Mutations in a minibinder directed at a Capsicum PLAT domain

A lysine on one of the target's strands stood out in a site otherwise made largely of small, uncharged and nonpolar residues. The target was a PLAT domain-containing protein from Capsicum, and the starting design was a 71-residue minibinder. All structures and changes in binding were computed, and none was checked by measurement.

Target sequence: MGVAQVNQFWFHLMFILLSASISSISGDETNNCIYTAYVRTGPFDEDATDSKITLTLYDASGHGIRINNLVTWGGLMGKGYNYFERENLDMFSGKGPCLNGTICKMVLASDGTGRNHEWFCNYVEVTSTGAHKRCSQQLFTVDQWLSTNRSPYQLSATRNNCRRMSDEQQPLYDSESNHVVDVI

Starting binder: MKKFRFAVPGGELFLNDPSEEDVDKLLDILQGKYKTFEEALKEFDEIFEDEEDEEELEEKKEILKKRYEKK

Structure prediction before any mutation:
Amino acid sequence: MGVAQVNQFWFHLMFILLSASISSISGDETNNCIYTAYVRTGPFDEDATDSKITLTLYDASGHGIRINNLVTWGGLMGKGYNYFERENLDMFSGKGPCLNGTICKMVLASDGTGRNHEWFCNYVEVTSTGAHKRCSQQLFTVDQWLSTNRSPYQLSATRNNCRRMSDEQQPLYDSESNHVVDVI
Amino acid sequence: MKKFRFAVPGGELFLNDPSEEDVDKLLDILQGKYKTFEEALKEFDEIFEDEEDEEELEEKKEILKKRYEKK
Repeated sequence: MGVAQVNQFWFHLMFILLSASISSISGDETNNCIYTAYVRTGPFDEDATDSKITLTLYDASGHGIRINNLVTWGGLMGKGYNYFERENLDMFSGKGPCLNGTICKMVLASDGTGRNHEWFCNYVEVTSTGAHKRCSQQLFTVDQWLSTNRSPYQLSATRNNCRRMSDEQQPLYDSESNHVVDVI
Repeated sequence: MKKFRFAVPGGELFLNDPSEEDVDKLLDILQGKYKTFEEALKEFDEIFEDEEDEEELEEKKEILKKRYEKK
């Protein structure tokens, strides 16, 4: 990188940063949607978890929302309620940016922490509603342990029902940072 | 007309063409972020002041009240 190219890069970077600053002043989200999630814990002994559960949702274009902690983001069962207990149907609602299309892919993950950290999830059912969208509803059958000690020995489950998904990297909204982050 | 759907124990609530403030308040109500039932009910009544189905609304208020009772 020569001195002349550093100067041009700096000016272009300044221009890009100025544009990004203008776009980000008011939280550059196109629309707000309400997402709901229904999560069924399985019927097995010791299948409950105290772990942090993350749910990430994508549309076919690859735009996504990552809900880093379902309970703190939108738990609806009340203070003192034990989420993800055996046979629970747990309900969550929260706000996030609208995706460009129907949710068709999900990543469900446990951080594997806590005294009870092995979890069997039967399903996750999600809906989204917003100003310009009809209610969208998708069921993701999971029927899997999220555990390092139970087959398939994975702390995550991915369910991809998208007909075709873009290879292009797309922005991912992160519920902890409350803004879009780079996708790795 | 756009409907925003909110899950609640025992069913669902809808807001038709709500303000962003009303959406935020309803989420706070449903997530139990108000200190007392009376505070939550006041905000709930303001959000749904034009609701015509009073029987359904009273059912939802009872669910809200139970969240403030000892388990």

The binder's first strand lay against the target's sheet, its first helix met that lysine, Lys95, and its third helix reached a target loop at Leu76. Each round mutated the best design so far, called the parent.

Round 1. Arg5Lys changed a strand residue hydrogen-bonded to target Tyr38, Thr127 and Thr129, and Arg67Glu a third-helix residue bonded to the backbone of target Leu76. Swapping them in left a weaker predicted binder. No reliable pose emerged, but lysine may not have reproduced arginine's hydrogen bonds, and a glutamate side chain normally donates none.

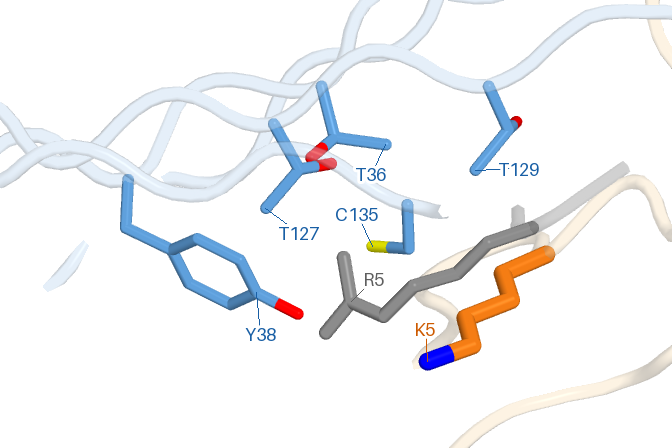
Arg5Lys overlaid on the parent's pose near target Tyr38 and Thr127, with the old side chain gray, the new one orange and target residues blue. Each close-up shows one of several predicted models, with close polar atoms joined by dashes; some don't hold up in repeat predictions, and the text doesn't count them.

Round 2. Leu30Ala shortened a first-helix residue that grazed target Leu76, while Lys71Arg changed the terminal residue, which had no lasting contact. In this variant, the modelled interaction was disfavoured. Its placement was uncertain, and the sparse original contacts did not explain the loss.

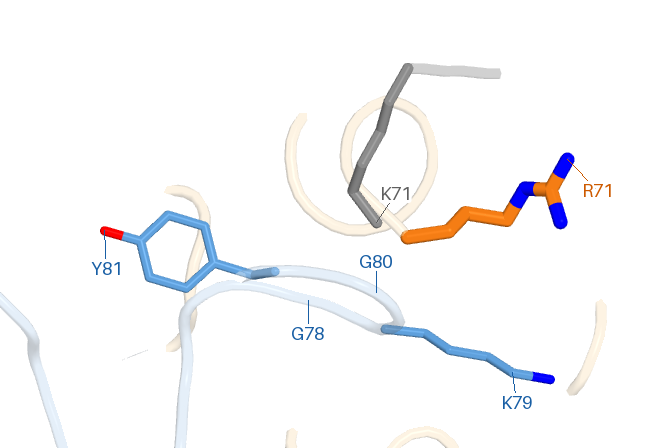
Lys71Arg overlaid on the parent's pose near target Lys79 and Tyr81.

Round 3. Phe4Met was evaluated with Leu30Trp. The strand's Phe4 had rested on target Ile34, Gly130 and Ala131, and Leu30 had grazed target Leu76. The variant was predicted to bind more strongly and became the parent. Met4 kept target Ile34 and Gly130, while Trp30 only brushed target Gly75 and Leu76. Binder Pro9 gained target Leu76, but binder Lys2, Arg5 and Phe6 lost contacts, leaving the source of the gain unclear.

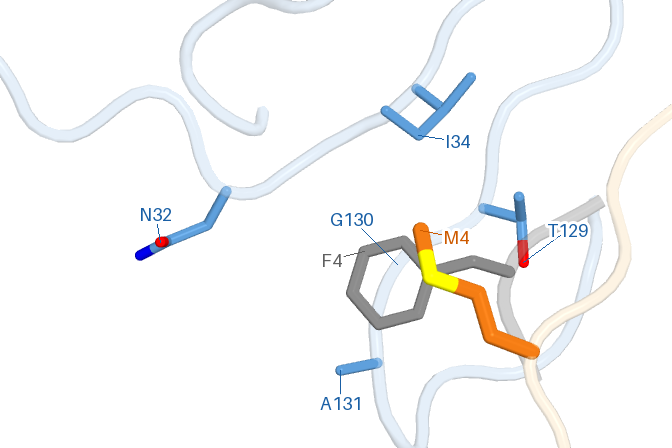
Phe4Met beside target Ile34, Gly130 and Ala131.

Round 4. Met4Leu altered the contact with target Ile34 and Gly130. Gln31Ile replaced a first-helix residue that touched target Gly74 and hydrogen-bonded to the backbone of target Ser93. These swaps left a far weaker predicted binder. It could not be placed reliably, and loss of the glutamine amide was one plausible cause.

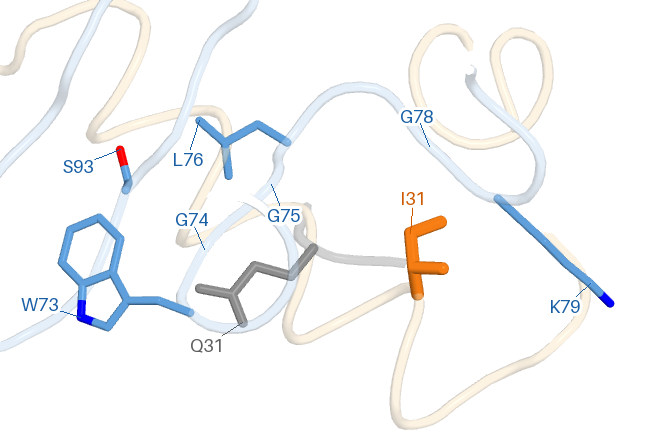
Gln31Ile overlaid on the parent's pose near target Gly74 and Ser93.

Round 5. Arg5Gln changed a residue now only skimming target Tyr38, Thr127, Thr129 and Cys135, and Glu20Ile a first-helix residue salt-bridged to target Lys95. With this pair, the computed interaction was strongly disfavoured. No dependable structure resulted, and losing either charge could have contributed.

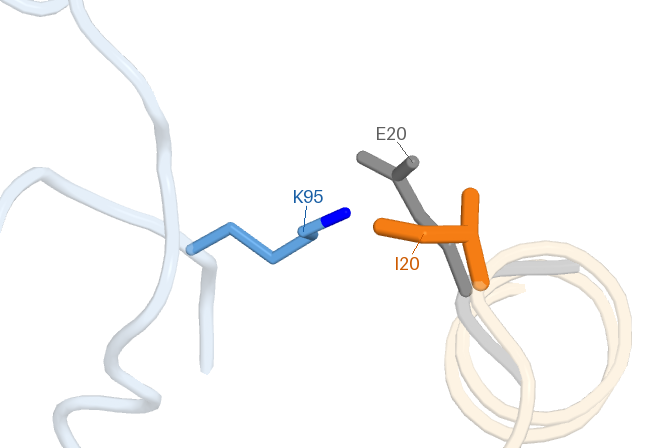
Glu20Ile overlaid on the parent's pose near target Lys95.

Round 6. Ala7Leu and Leu27Val were evaluated together. The strand's Ala7 had touched target Thr36, and the first helix's Leu27 had lain against target Ser93 and Lys95. Predicted binding was far weaker than the parent's. The new contacts were unresolved, but valine, shorter and less suited to helices, may have loosened the packing.

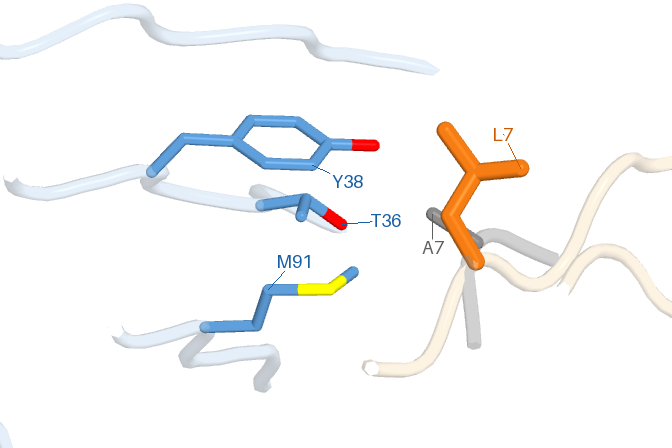
Ala7Leu overlaid on the parent's pose near target Thr36, Tyr38 and Met91.

Round 7. Pro9Arg replaced a loop residue nestled against target Leu76 and Met91, and Asp24Glu lengthened a first-helix residue salt-bridged to target Lys95. Introducing them gave a much weaker predicted binder. Its pose was doubtful. A charge on a nonpolar patch or altered salt-bridge geometry might have been responsible.

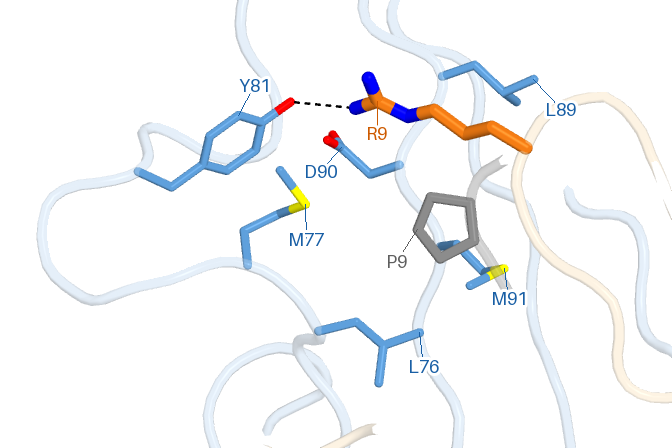
Pro9Arg beside target Leu76 and Met91.

Round 8. Ala7Val and Leu27Trp enlarged the residues facing target Thr36 and target Ser93 and Lys95, respectively. Interaction was predicted to be heavily disfavoured. No trustworthy pose was found, though tryptophan may have been too bulky to lie against the target strand.

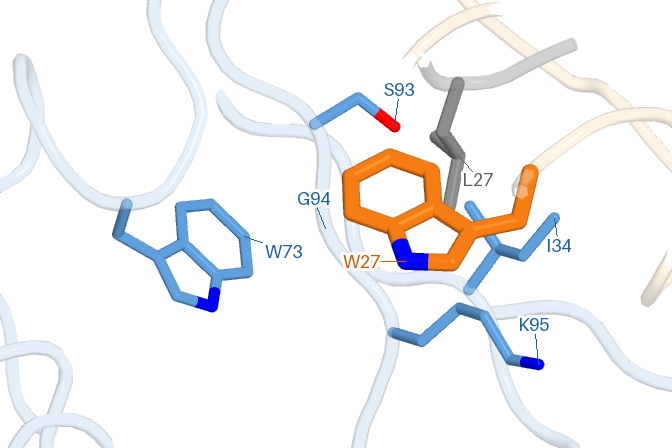
Leu27Trp beside target Ser93, Gly94 and Lys95.

Round 9. Asp24Lys, at the salt bridge to target Lys95, was evaluated with Arg67His, at the hydrogen bond to the backbone of target Leu76. The variant was expected to bind far more weakly. Its arrangement remained uncertain, but repulsion between the lysines was a likely contributor.

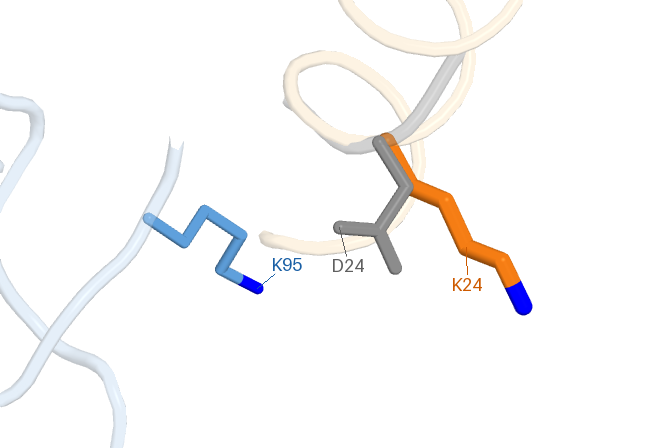
Asp24Lys overlaid on the parent's pose near target Lys95.

Round 10. Lys2Arg changed a loop residue that brushed target His132, and Leu27Trp again changed the contact with target Ser93 and Lys95. The swaps left a far weaker binder in the prediction. No clear pose emerged, and the recurrence with a different partner mutation cast suspicion on the tryptophan.

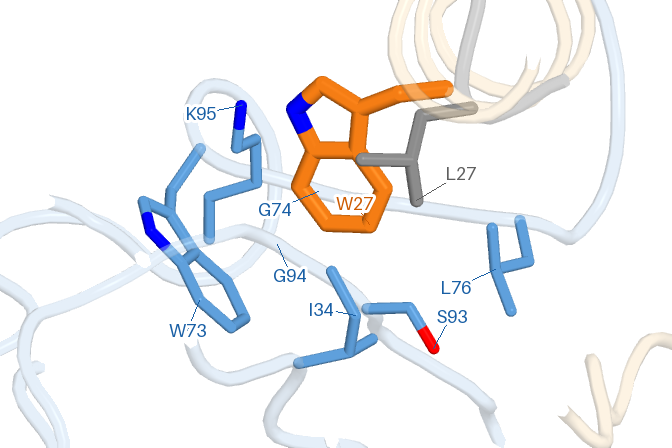
Leu27Trp overlaid on the parent's pose near target Ile34, Ser93 and Lys95.

Round 11. Val8Leu altered a strand residue in marginal contact with target Met91, while Leu27Asp replaced the leucine lying on target Ser93 and Lys95. Here the modelled interaction was strongly disfavoured. The contacts could not be assigned, but aspartate probably sacrificed nonpolar packing and would have been costly to bury.

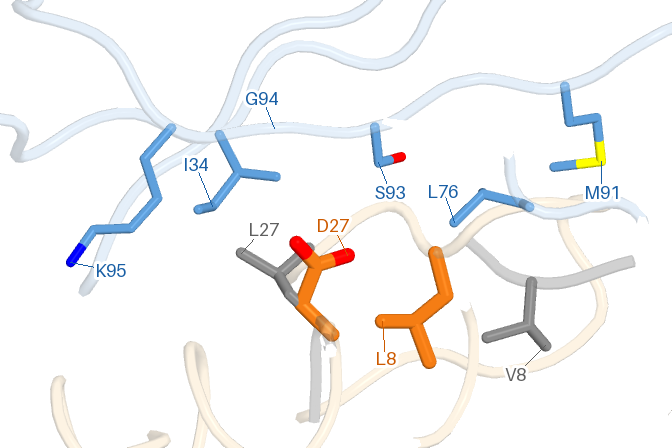
Leu27Asp and Val8Leu overlaid on the parent's pose near target Met91, Ser93 and Lys95.

Round 12. Arg67Gln was evaluated alone, replacing the arginine bonded to the backbone of target Leu76. The variant was predicted to bind far more strongly and became the parent. Gln67 hydrogen-bonded to the backbones of target Leu76 and Met77 and settled against Met77 and Gly78. The shorter, neutral amide apparently fitted this loop more closely.

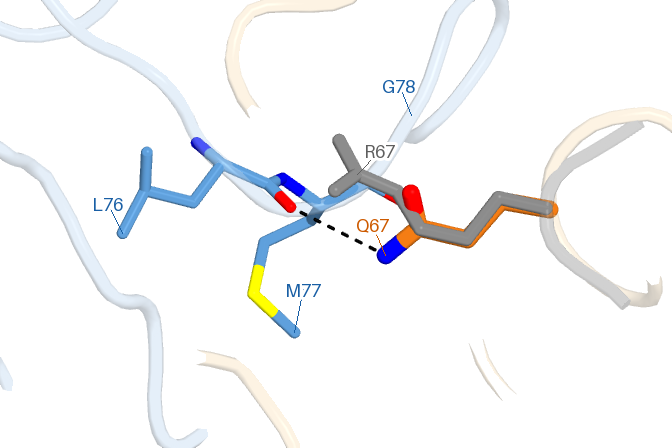
Arg67Gln near target Leu76, Met77 and Gly78, with the old binder overlaid on the new pose.

Round 13. Gly11Phe changed a loop residue with no persistent contact, and Gln31Phe the residue engaging target Gly74 and Ser93. Swapping them in produced a much weaker predicted binder. Without a credible pose, the lost amide could not be distinguished from strain in the binder's loop as a cause.

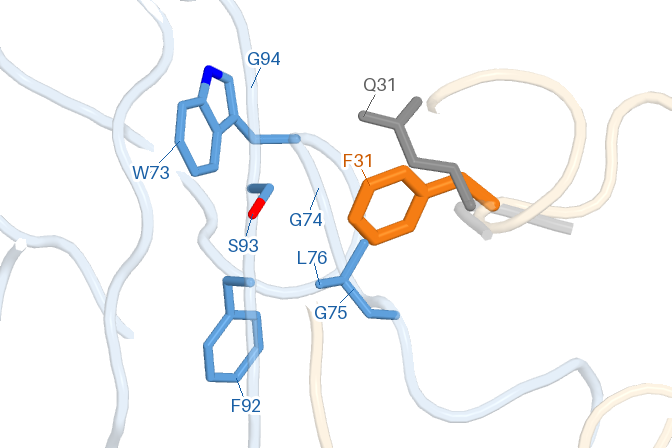
Gln31Phe overlaid on the parent's pose near target Trp73, Gly74 and Ser93.

Round 14. Gln31Val alone replaced the glutamine that touched target Gly74 and bonded to the backbone of target Ser93. The computed interaction was greatly disfavoured. Val31 merely grazed target Leu76, and the binder shifted. Its Ala7, Pro9 and Glu12 gained contacts with target Ser93, Met77 and Tyr38, respectively, while its Arg5 lost a bond to Tyr38 and its Gln67 lost packing against Met77. The amide at position 31 had probably helped to fix the pose.

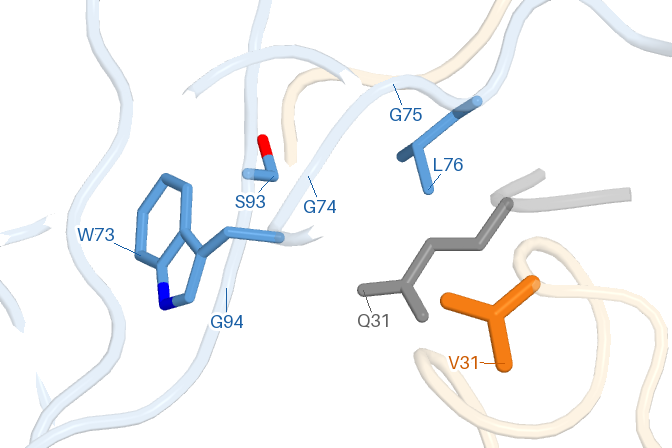
Gln31Val beside target Gly74, Leu76 and Ser93.

Round 15. Ala7Phe and Glu20Gln were evaluated together. Ala7 had touched target Thr36, and Glu20 by now only skimmed target Asn32. The variant was predicted to bind more strongly and became the parent. Phe7 spanned target Thr36, Thr127 and Cys135, and Gln20 rested on target Asn32. Binder Arg5 exchanged its bond to target Tyr38 for a backbone bond to Thr129 and contact with Cys135, and binder Asp24 added packing against target Lys95. Fuller coverage of the sheet may have helped, although neither mutation was isolated.

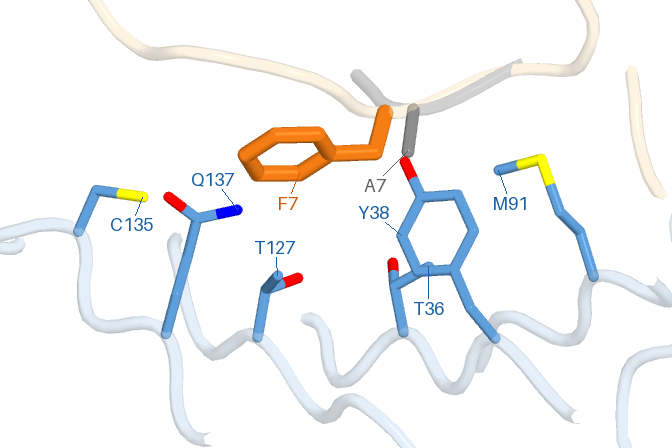
Ala7Phe beside target Thr36, Thr127 and Cys135.

Round 16. Phe7Glu replaced the ring covering target Thr36, Thr127 and Cys135. The swap left a far weaker predicted binder. Glu7 hydrogen-bonded to target Tyr38 and Thr127. Binder Met4 gained target Ile34 and binder Gln20 moved from target Asn32 to Lys95, but the backbone bond of binder Arg5 and the packing of Asp24 were lost. The new polar bonds apparently could not repay the loss of the ring and the desolvation of a charge.

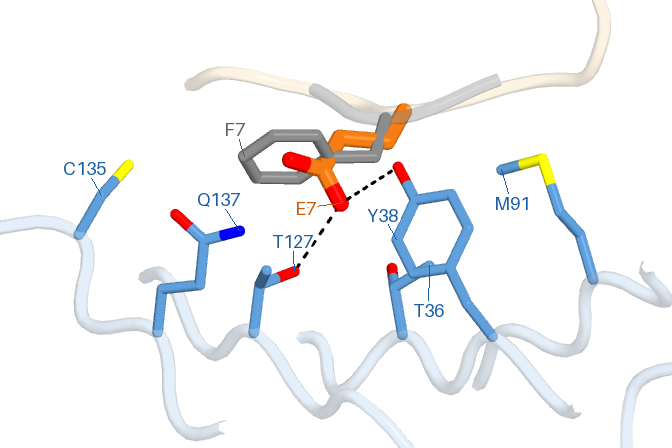
Phe7Glu beside target Thr36, Tyr38 and Thr127.

The best design came from round 15. It carried Phe4Met, Ala7Phe, Glu20Gln, Leu30Trp and Arg67Gln, and was predicted to bind far more strongly than the starting design, with a confidently modelled interface.

Final binder: MKKMRFFVPGGELFLNDPSQEDVDKLLDIWQGKYKTFEEALKEFDEIFEDEEDEEELEEKKEILKKQYEKK

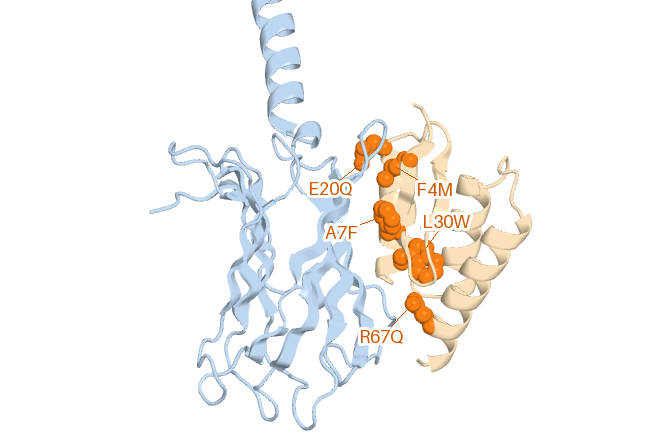
The final complex, with the target pale blue, the binder pale orange and side chains that differ from the start as orange spheres.

The predictions favoured nonpolar coverage of the target's sheet, with binder Phe7 over target Thr36, Thr127 and Cys135, and binder Leu27 along target Ser93 to Lys95. They also favoured glutamine where the target offered backbone: binder Gln31 bonded to target Trp73 and Ser93, and binder Gln67 to the target's Leu76 loop. Supporting contacts paired binder Met4 with target Thr129 and Gly130, Arg5 with target Thr129 and Cys135, Pro9 with target Leu76 and Met91, and the acidic Asp24 with target Lys95.

Single mutations argued against glutamate at binder position 7 and valine at 31, and for glutamine over arginine at 67. Paired mutations suggested, less firmly, avoiding shorter, bulkier or charged replacements for Leu27 and positive charge at binder positions 9 and 24.